The target is an IS1 family transposase from Mesorhizobium sp., possibly just one domain of it: MTIPLDLSDADLTFACPYCAHPLVKRGSWFKVVSRYRCEKCQSEVRIGYPDKLKLFDHYKRQNGQRPR

The starting binder is a 126-residue nanobody: QVQLVESGGGLVQAGGSLRLSCAVSGRISENHALGWFRQAPGKEREFVATINWLGTVTLYADSVKGRFTISRDTAKNMVFLQMNSLKIEDTALYYCAVLDARFIVFGDYLGAVDYWGQGTQVTVSS

Predicted complex (target, then binder):
Amino acid sequence: MTIPLDLSDADLTFACPYCAHPLVKRGSWFKVVSRYRCEKCQSEVRIGYPDKLKLFDHYKRQNGQRPR
Amino acid sequence: QVQLVESGGGLVQAGGSLRLSCAVSGRISENHALGWFRQAPGKEREFVATINWLGTVTLYADSVKGRFTISRDTAKNMVFLQMNSLKIEDTALYYCAVLDARFIVFGDYLGAVDYWGQGTQVTVSS
Repeated sequence: MTIPLDLSDADLTFACPYCAHPLVKRGSWFKVVSRYRCEKCQSEVRIGYPDKLKLFDHYKRQNGQRPR
Repeated sequence: QVQLVESGGGLVQAGGSLRLSCAVSGRISENHALGWFRQAPGKEREFVATINWLGTVTLYADSVKGRFTISRDTAKNMVFLQMNSLKIEDTALYYCAVLDARFIVFGDYLGAVDYWGQGTQVTVSS
């Protein structure tokens, strides 16, 4: 089994845990960003390093349904 | 550690109703949602419904919209599934689950589950 596709260029979806508003960013964005403010509810959402690992693992297992 | 215990399953005639309950023990955070999944024999486990931490956002599978209602009691740390207008096709083992609300992807909630219950059987007869 190989992982030739670099998720840095894939669009990944991360939902606000408070209001479910989607955030769609490149994987490269998620690699470097540790927090953001939800556009809809204005809550600060943290993205820790374990969360990033979980996000990337999730998309690898789900075959990343988002196009590049 | 989080544990989930479902109850309320049973045998019911088509057109009838059941209410499932799930007791949640342990600590979950504002990043978690609670949900219900089901699995019929020989089929893949499928999403039924989810409710966010605050109880303000609910999502349903198309096959149960208008018939099933998810709710929670934060003080008792419980989540419920009211199932109305039951069909034979609703027959399944129903699982309570804790999901990471942040990793929900379009059309697939299964991968976001962090903890599963043991399941409660719902059998709908004609």

The site spans the target's strand and loop residues from Thr13 to Pro22, plus a helical surface carrying Asp51, Lys54, Leu55, His58 and Gln62. The nanobody meets it with its three binding loops, CDR1, CDR2 and CDR3, and numbering runs sequentially along each chain. All structures, and all verdicts on binding, come from computation rather than measurement.

## Candidate 1: CDR1 and CDR2

What does Glu30→Lys + Leu54→Glu do? The binder's Glu30 rests against target Tyr18, which its Leu54 just grazes.

Result: The modelled interface deteriorates, and no reliable binding pose emerges. Reversing one charge and adding another may unsettle the area around Tyr18.

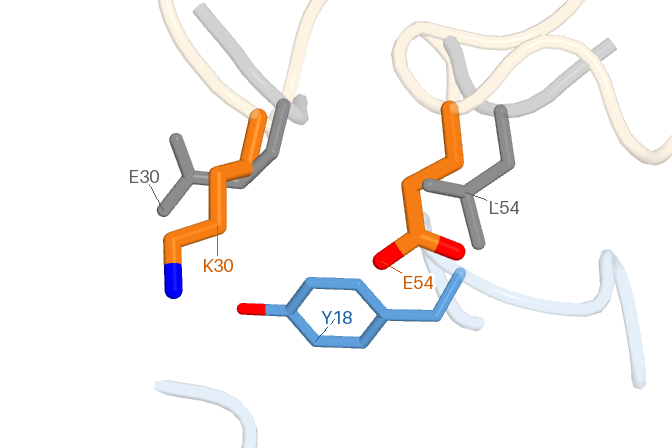
Glu30→Lys + Leu54→Glu near Tyr18, with old side chains gray, new ones orange and target residues blue. Dashes in these pictures mark polar contacts in a single prediction; some don't hold up in repeat predictions, and the text doesn't count them.

## Candidate 2: CDR1 and CDR3

How does Asn31→Gly + Phe103→Arg fare? Asn31 brushes target Pro17, while Phe103 lies against target Phe14, Asp51, Lys54 and Leu55.

Result: The pair is predicted to be severely damaging, leaving the pose uncertain. Arginine plausibly fits poorly on a partly hydrophobic patch beside a lysine.

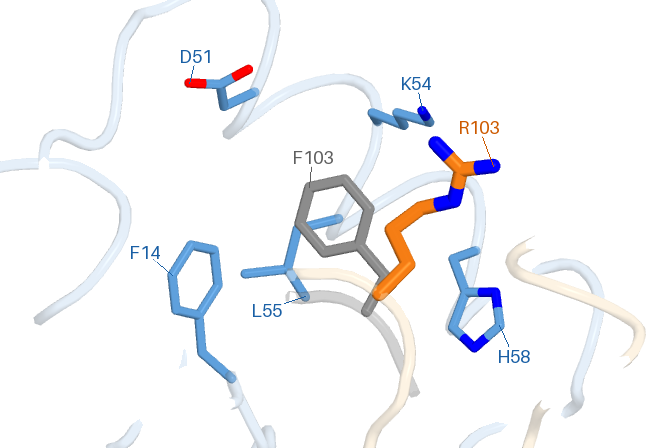
Phe103→Arg overlaid on the earlier pose, with target Phe14, Asp51, Lys54, Leu55 and His58.

## Candidate 3: Two CDR3 positions

What about Phe106→Gly + Gly111→Ser? Phe106 hardly reaches target Arg66, and Gly111's backbone hydrogen-bonds to target His58.

Result: The modelled interface improves, and both substitutions are carried forward. Gly106 has no lasting target contact, while Ser111 hydrogen-bonds to target Gln62. The new bond may help, as may shedding an underused aromatic ring.

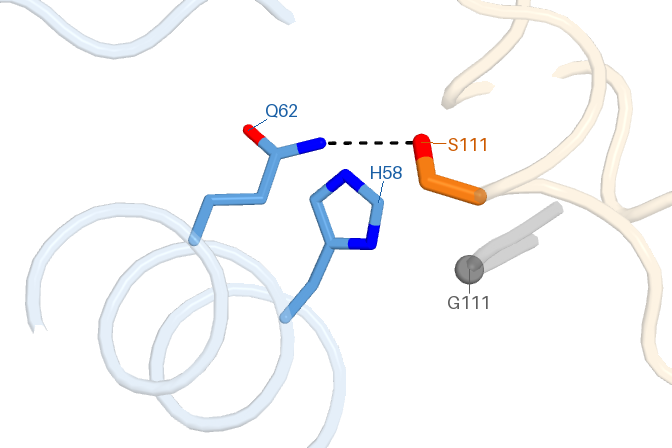
Gly111→Ser with target His58 and Gln62.

## Candidate 4: CDR3 at the strand

What follows from Arg102→Gly + Ile104→Tyr? Arg102 lies against target Phe14, Pro17 and Asp51, forms a salt bridge with Asp51 and hydrogen-bonds to Ala15, backbone to backbone. Ile104 skims Ala15.

Result: Against the best design so far, the modelled interface deteriorates sharply, with no dependable pose. Glycine offers neither packing nor charge, and its flexibility could loosen the backbone pairing.

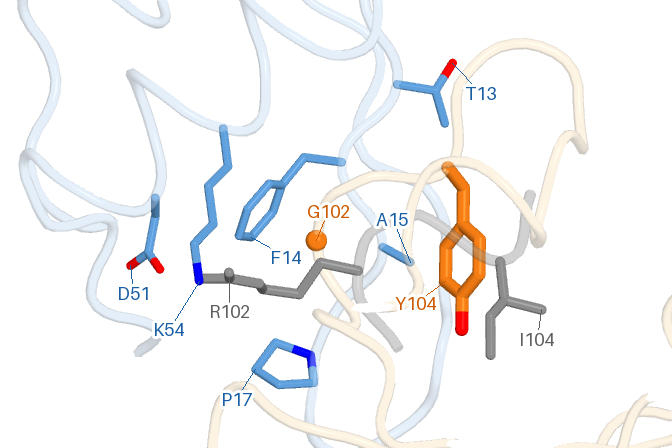
Arg102→Gly + Ile104→Tyr with target Thr13, Phe14, Ala15, Pro17, Asp51 and Lys54.

## Candidate 5: CDR2 and CDR3

How does the binder respond to Leu54→Ile + Asp114→Trp? Its Leu54 lightly touches target Tyr18, and Asp114 forms a salt bridge with the target's Lys54.

Result: The change is predicted to be highly damaging, and the nanobody cannot be placed with confidence. Losing the salt bridge seems a likelier cause than exchanging leucine for its isomer.

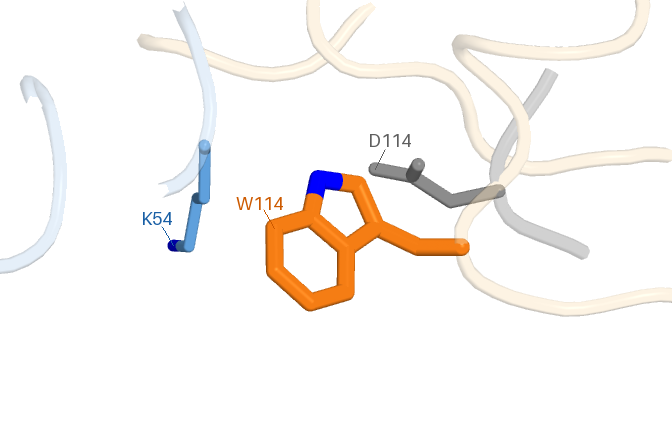
Asp114→Trp with target Lys54.

## Candidate 6: Positions 57 and 102

What happens with Val57→Ile + Arg102→Asn? Val57 in CDR2 sits against target Cys19, and Arg102 bridges the target's strand and Asp51.

Result: The modelled interface deteriorates greatly and the pose is unresolved. Short, neutral asparagine probably cannot cover for arginine, though the larger isoleucine could also contribute.

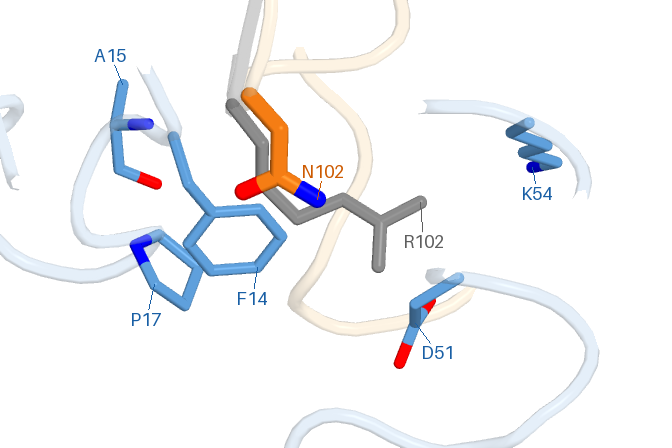
Arg102→Asn with target Phe14, Ala15, Pro17, Asp51 and Lys54.

## Candidate 7: Amide and acid

What comes of Asn31→Asp + Asp114→Asn? Asn31 now grazes target Pro17 and Asp51, while Asp114 pairs with target Lys54.

Result: This exchange is predicted to be very damaging, with no convincing pose. Shapes barely change, which points to charge: the target's Lys54 loses a partner, and a new acid arrives near its Asp51.

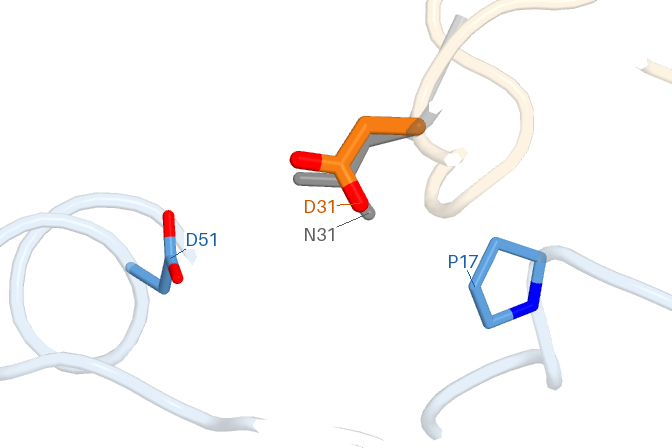
Asn31→Asp with target Pro17 and Asp51.

## Candidate 8: Polar side chains

Where does Arg102→Gln + Phe103→Ser lead? Arg102 pairs with target Asp51, and Phe103 now contacts target Phe14, Lys54, Leu55 and His58.

Result: The modelled interface deteriorates badly, and placement is uncertain. Glutamine lacks the charge and serine the broad hydrophobic face, so both sets of contacts probably suffer.

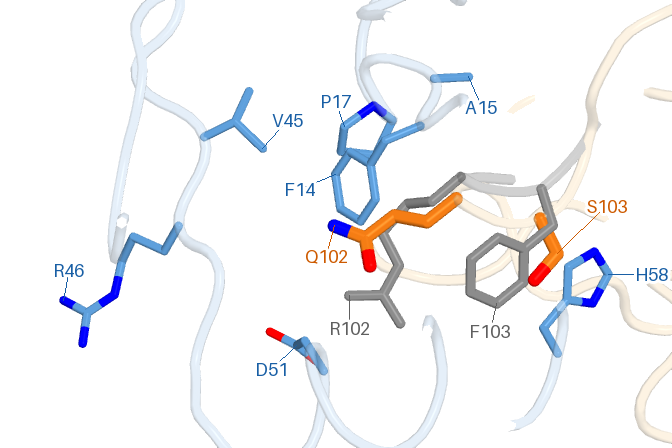
Arg102→Gln + Phe103→Ser overlaid on the earlier pose, with target Phe14, Ala15, Pro17, Val45, Arg46, Asp51 and His58.

## Candidate 9: CDR3 at the helix

How about Phe103→Val + Asp114→Glu? Both original residues meet target Lys54, Phe103 by packing and Asp114 through charge.

Result: Although hydrophobicity and charge are conserved, the pair is predicted to be severely damaging and yields no trustworthy pose. Geometry may matter, since valine covers less surface and glutamate holds its charge farther out.

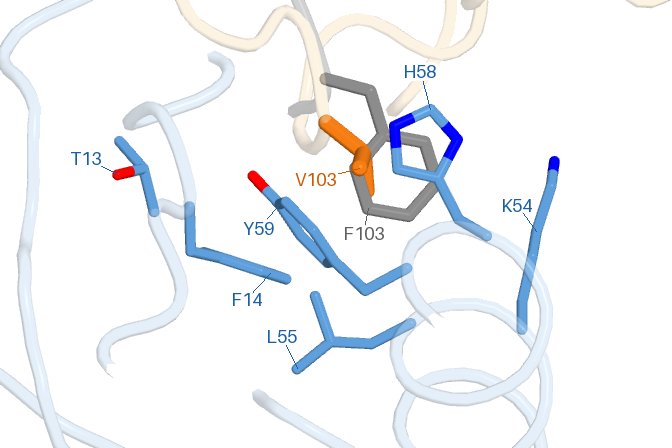
Phe103→Val overlaid on the earlier pose, with target Thr13, Phe14, Lys54, Leu55, His58 and Tyr59.

## Candidate 10: Charged side chains

What does Arg102→Lys + Phe103→Glu bring? Arg102 pairs with target Asp51 despite the like charge of nearby Lys54, and Phe103 leans on the same helix.

Result: The modelled interface deteriorates steeply, without a settled pose. Lysine lacks arginine's flat, hydrogen-bonding tip, and glutamate probably suits target Phe14 and Leu55 poorly.

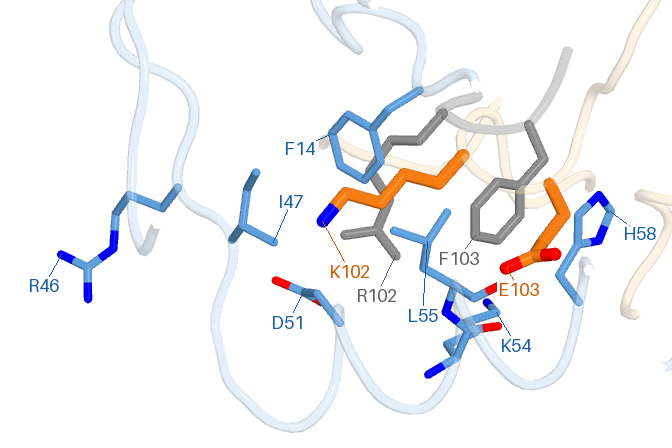
Arg102→Lys + Phe103→Glu overlaid on the earlier pose, with target Phe14, Arg46, Ile47, Asp51, Lys54, Leu55 and His58.

## Candidate 11: Hydrophobic side chains

And Arg102→Leu + Phe103→Trp? Both original residues touch target Phe14, with Arg102 also reaching Asp51 and Phe103 reaching Leu55.

Result: These substitutions are predicted to be highly damaging, and the pose remains in doubt. Leucine cannot form the salt bridge, and tryptophan may be too bulky.

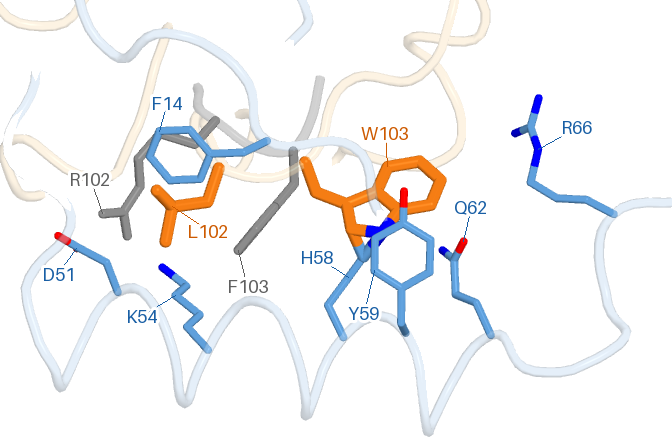
Arg102→Leu + Phe103→Trp with target Phe14, Asp51, Lys54, His58, Tyr59, Gln62 and Arg66.

## Candidate 12: Along the strands

What is the effect of Asn52→Leu + Val105→Ser? Asn52 in CDR2 hydrogen-bonds to the backbone of target Tyr18, and Val105 rests on target Thr13 and Ala15.

Result: The pair is predicted to be advantageous and joins the best design so far. Leu52 settles against target Cys19 and Ala20, while Ser105 only skims Thr13, Ala15, Ala20 and Pro22. The new hydrophobic packing may outweigh the lost hydrogen bond, though neither substitution is tested alone.

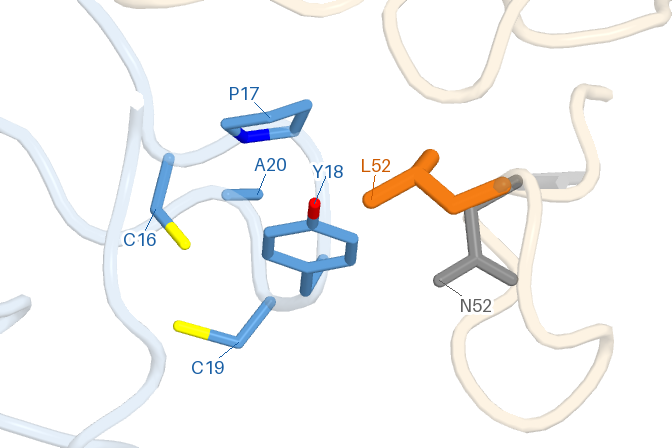
Asn52→Leu with target Cys16, Pro17, Tyr18, Cys19 and Ala20.

## Candidate 13: Positions 30 and 103

How does Glu30→Tyr + Phe103→Thr perform? Glu30 now hydrogen-bonds to target Tyr18 as well as lying against it, and Phe103 covers target Lys54, Leu55 and His58.

Result: The modelled interface deteriorates drastically, with no credible pose. Threonine is probably too small to replace the ring, and Glu30's hydrogen bond may be missed too.

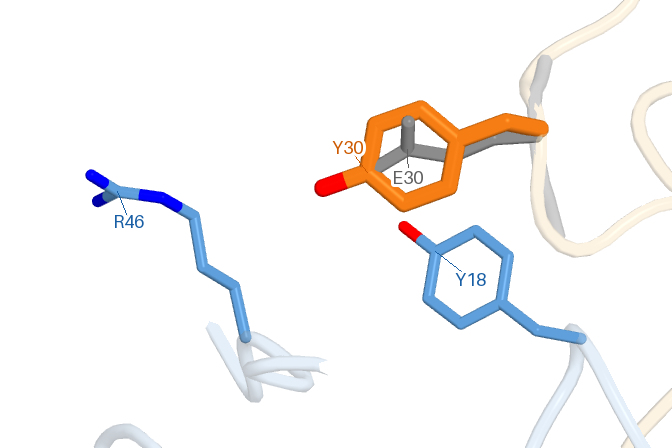
Glu30→Tyr overlaid on the earlier pose, with target Tyr18 and Arg46.

## Candidate 14: Positions 30 and 111

What about Glu30→Tyr + Ser111→Gly? Glu30 hydrogen-bonds to target Tyr18, while Ser111 by now only brushes target His58 and Gln62.

Result: The combination is predicted to be damaging. Tyr30 lies against target Pro17 and Tyr18 without the hydrogen bond, which may explain the decline, and Gly111 grazes His58 and Arg61. A pose survives with Tyr30 here, hinting that Thr103 was the larger problem in candidate 13.

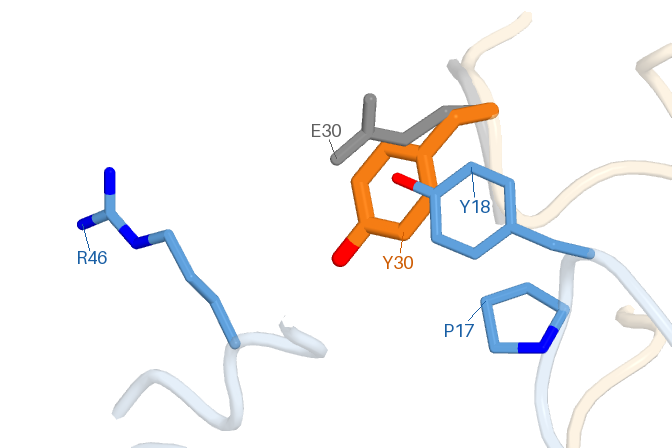
Glu30→Tyr with target Pro17, Tyr18 and Arg46.

## Candidate 15: Positions 52 and 108

What does Leu52→Val + Asp108→Phe change? Leu52 sits on target Cys19 and Ala20, and Asp108 in CDR3 makes glancing contact with target Gln62.

Result: The modelled interface deteriorates markedly. Val52 touches target Tyr18 instead, and Phe108 meets Gln62 and Pro67. Valine may be too short to reach leucine's partners, and the added aromatic contacts do not rescue the design.

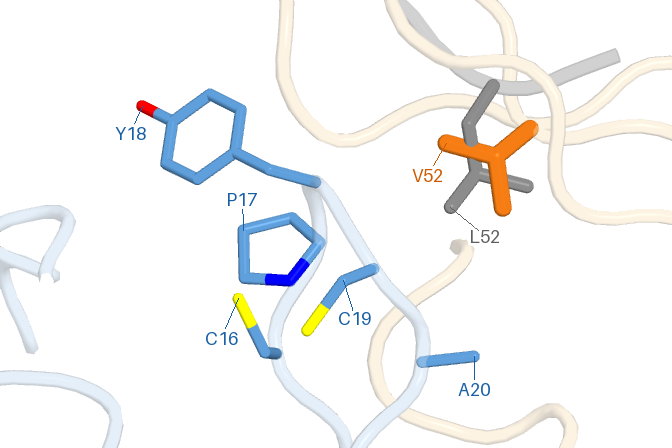
Leu52→Val with target Cys16, Pro17, Tyr18, Cys19 and Ala20.

## Candidate 16: Aromatic side chains

What happens with Leu54→Trp + Ala101→Tyr? The binder's Leu54 now rests on target Tyr18, and Ala101 on target Pro17.

Result: The pair is predicted to be severely damaging, and no reliable pose is found. Large rings may crowd this target loop.

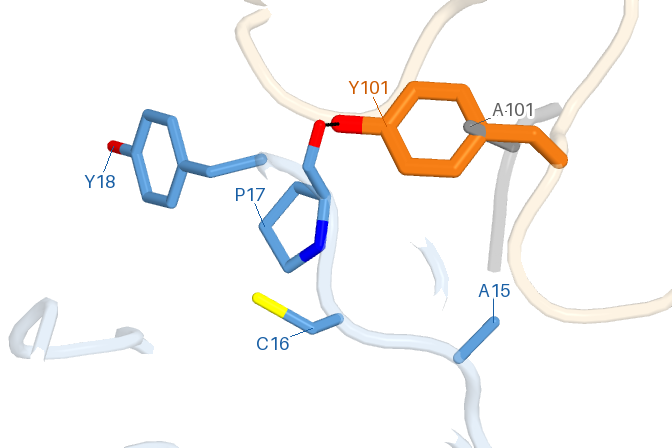
Ala101→Tyr with target Ala15, Cys16, Pro17 and Tyr18.

## What this target wants

The best design overall is candidate 12, carrying Asn52→Leu + Val105→Ser + Phe106→Gly + Gly111→Ser: QVQLVESGGGLVQAGGSLRLSCAVSGRISENHALGWFRQAPGKEREFVATILWLGTVTLYADSVKGRFTISRDTAKNMVFLQMNSLKIEDTALYYCAVLDARFISGGDYLSAVDYWGQGTQVTVSS

Its modelled interface improves greatly on the start, though confidence in that interface is only moderate.

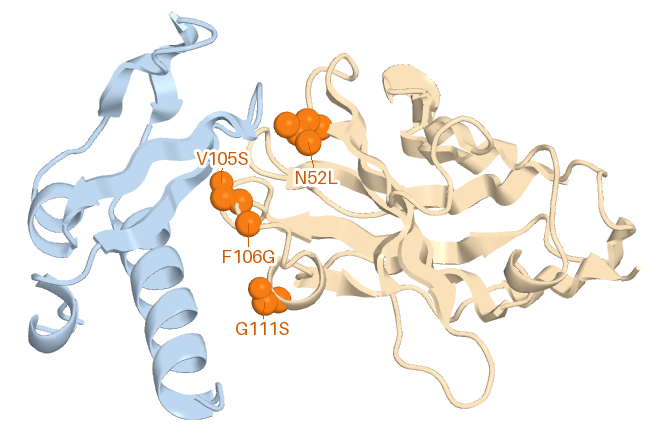
The final complex, with the target pale blue, the binder pale orange and side chains that differ from the start as orange spheres.

Because substitutions always come in pairs, each position's preference is an inference. In CDR3, the predictions favor Arg102, long and positive, to span target Phe14, Pro17 and Asp51 while its backbone pairs with Ala15. They favor Phe103's ring against target Lys54, Leu55 and His58, and short acids at 100 and 114 for salt bridges with that lysine.

Around the target's loop, they favor a small Ala101 on Pro17, a hydrogen-bonding Glu30 and an aliphatic Leu54 at Tyr18, and leucine's hydrophobic reach at 52 for Cys19 and Ala20. Small side chains fit at the peripheral binder positions 105, 106 and 111.

The predictions argue against crowding the target's loop with large rings, and most consistently against replacing Arg102, Phe103 or Asp114, even with close chemical relatives.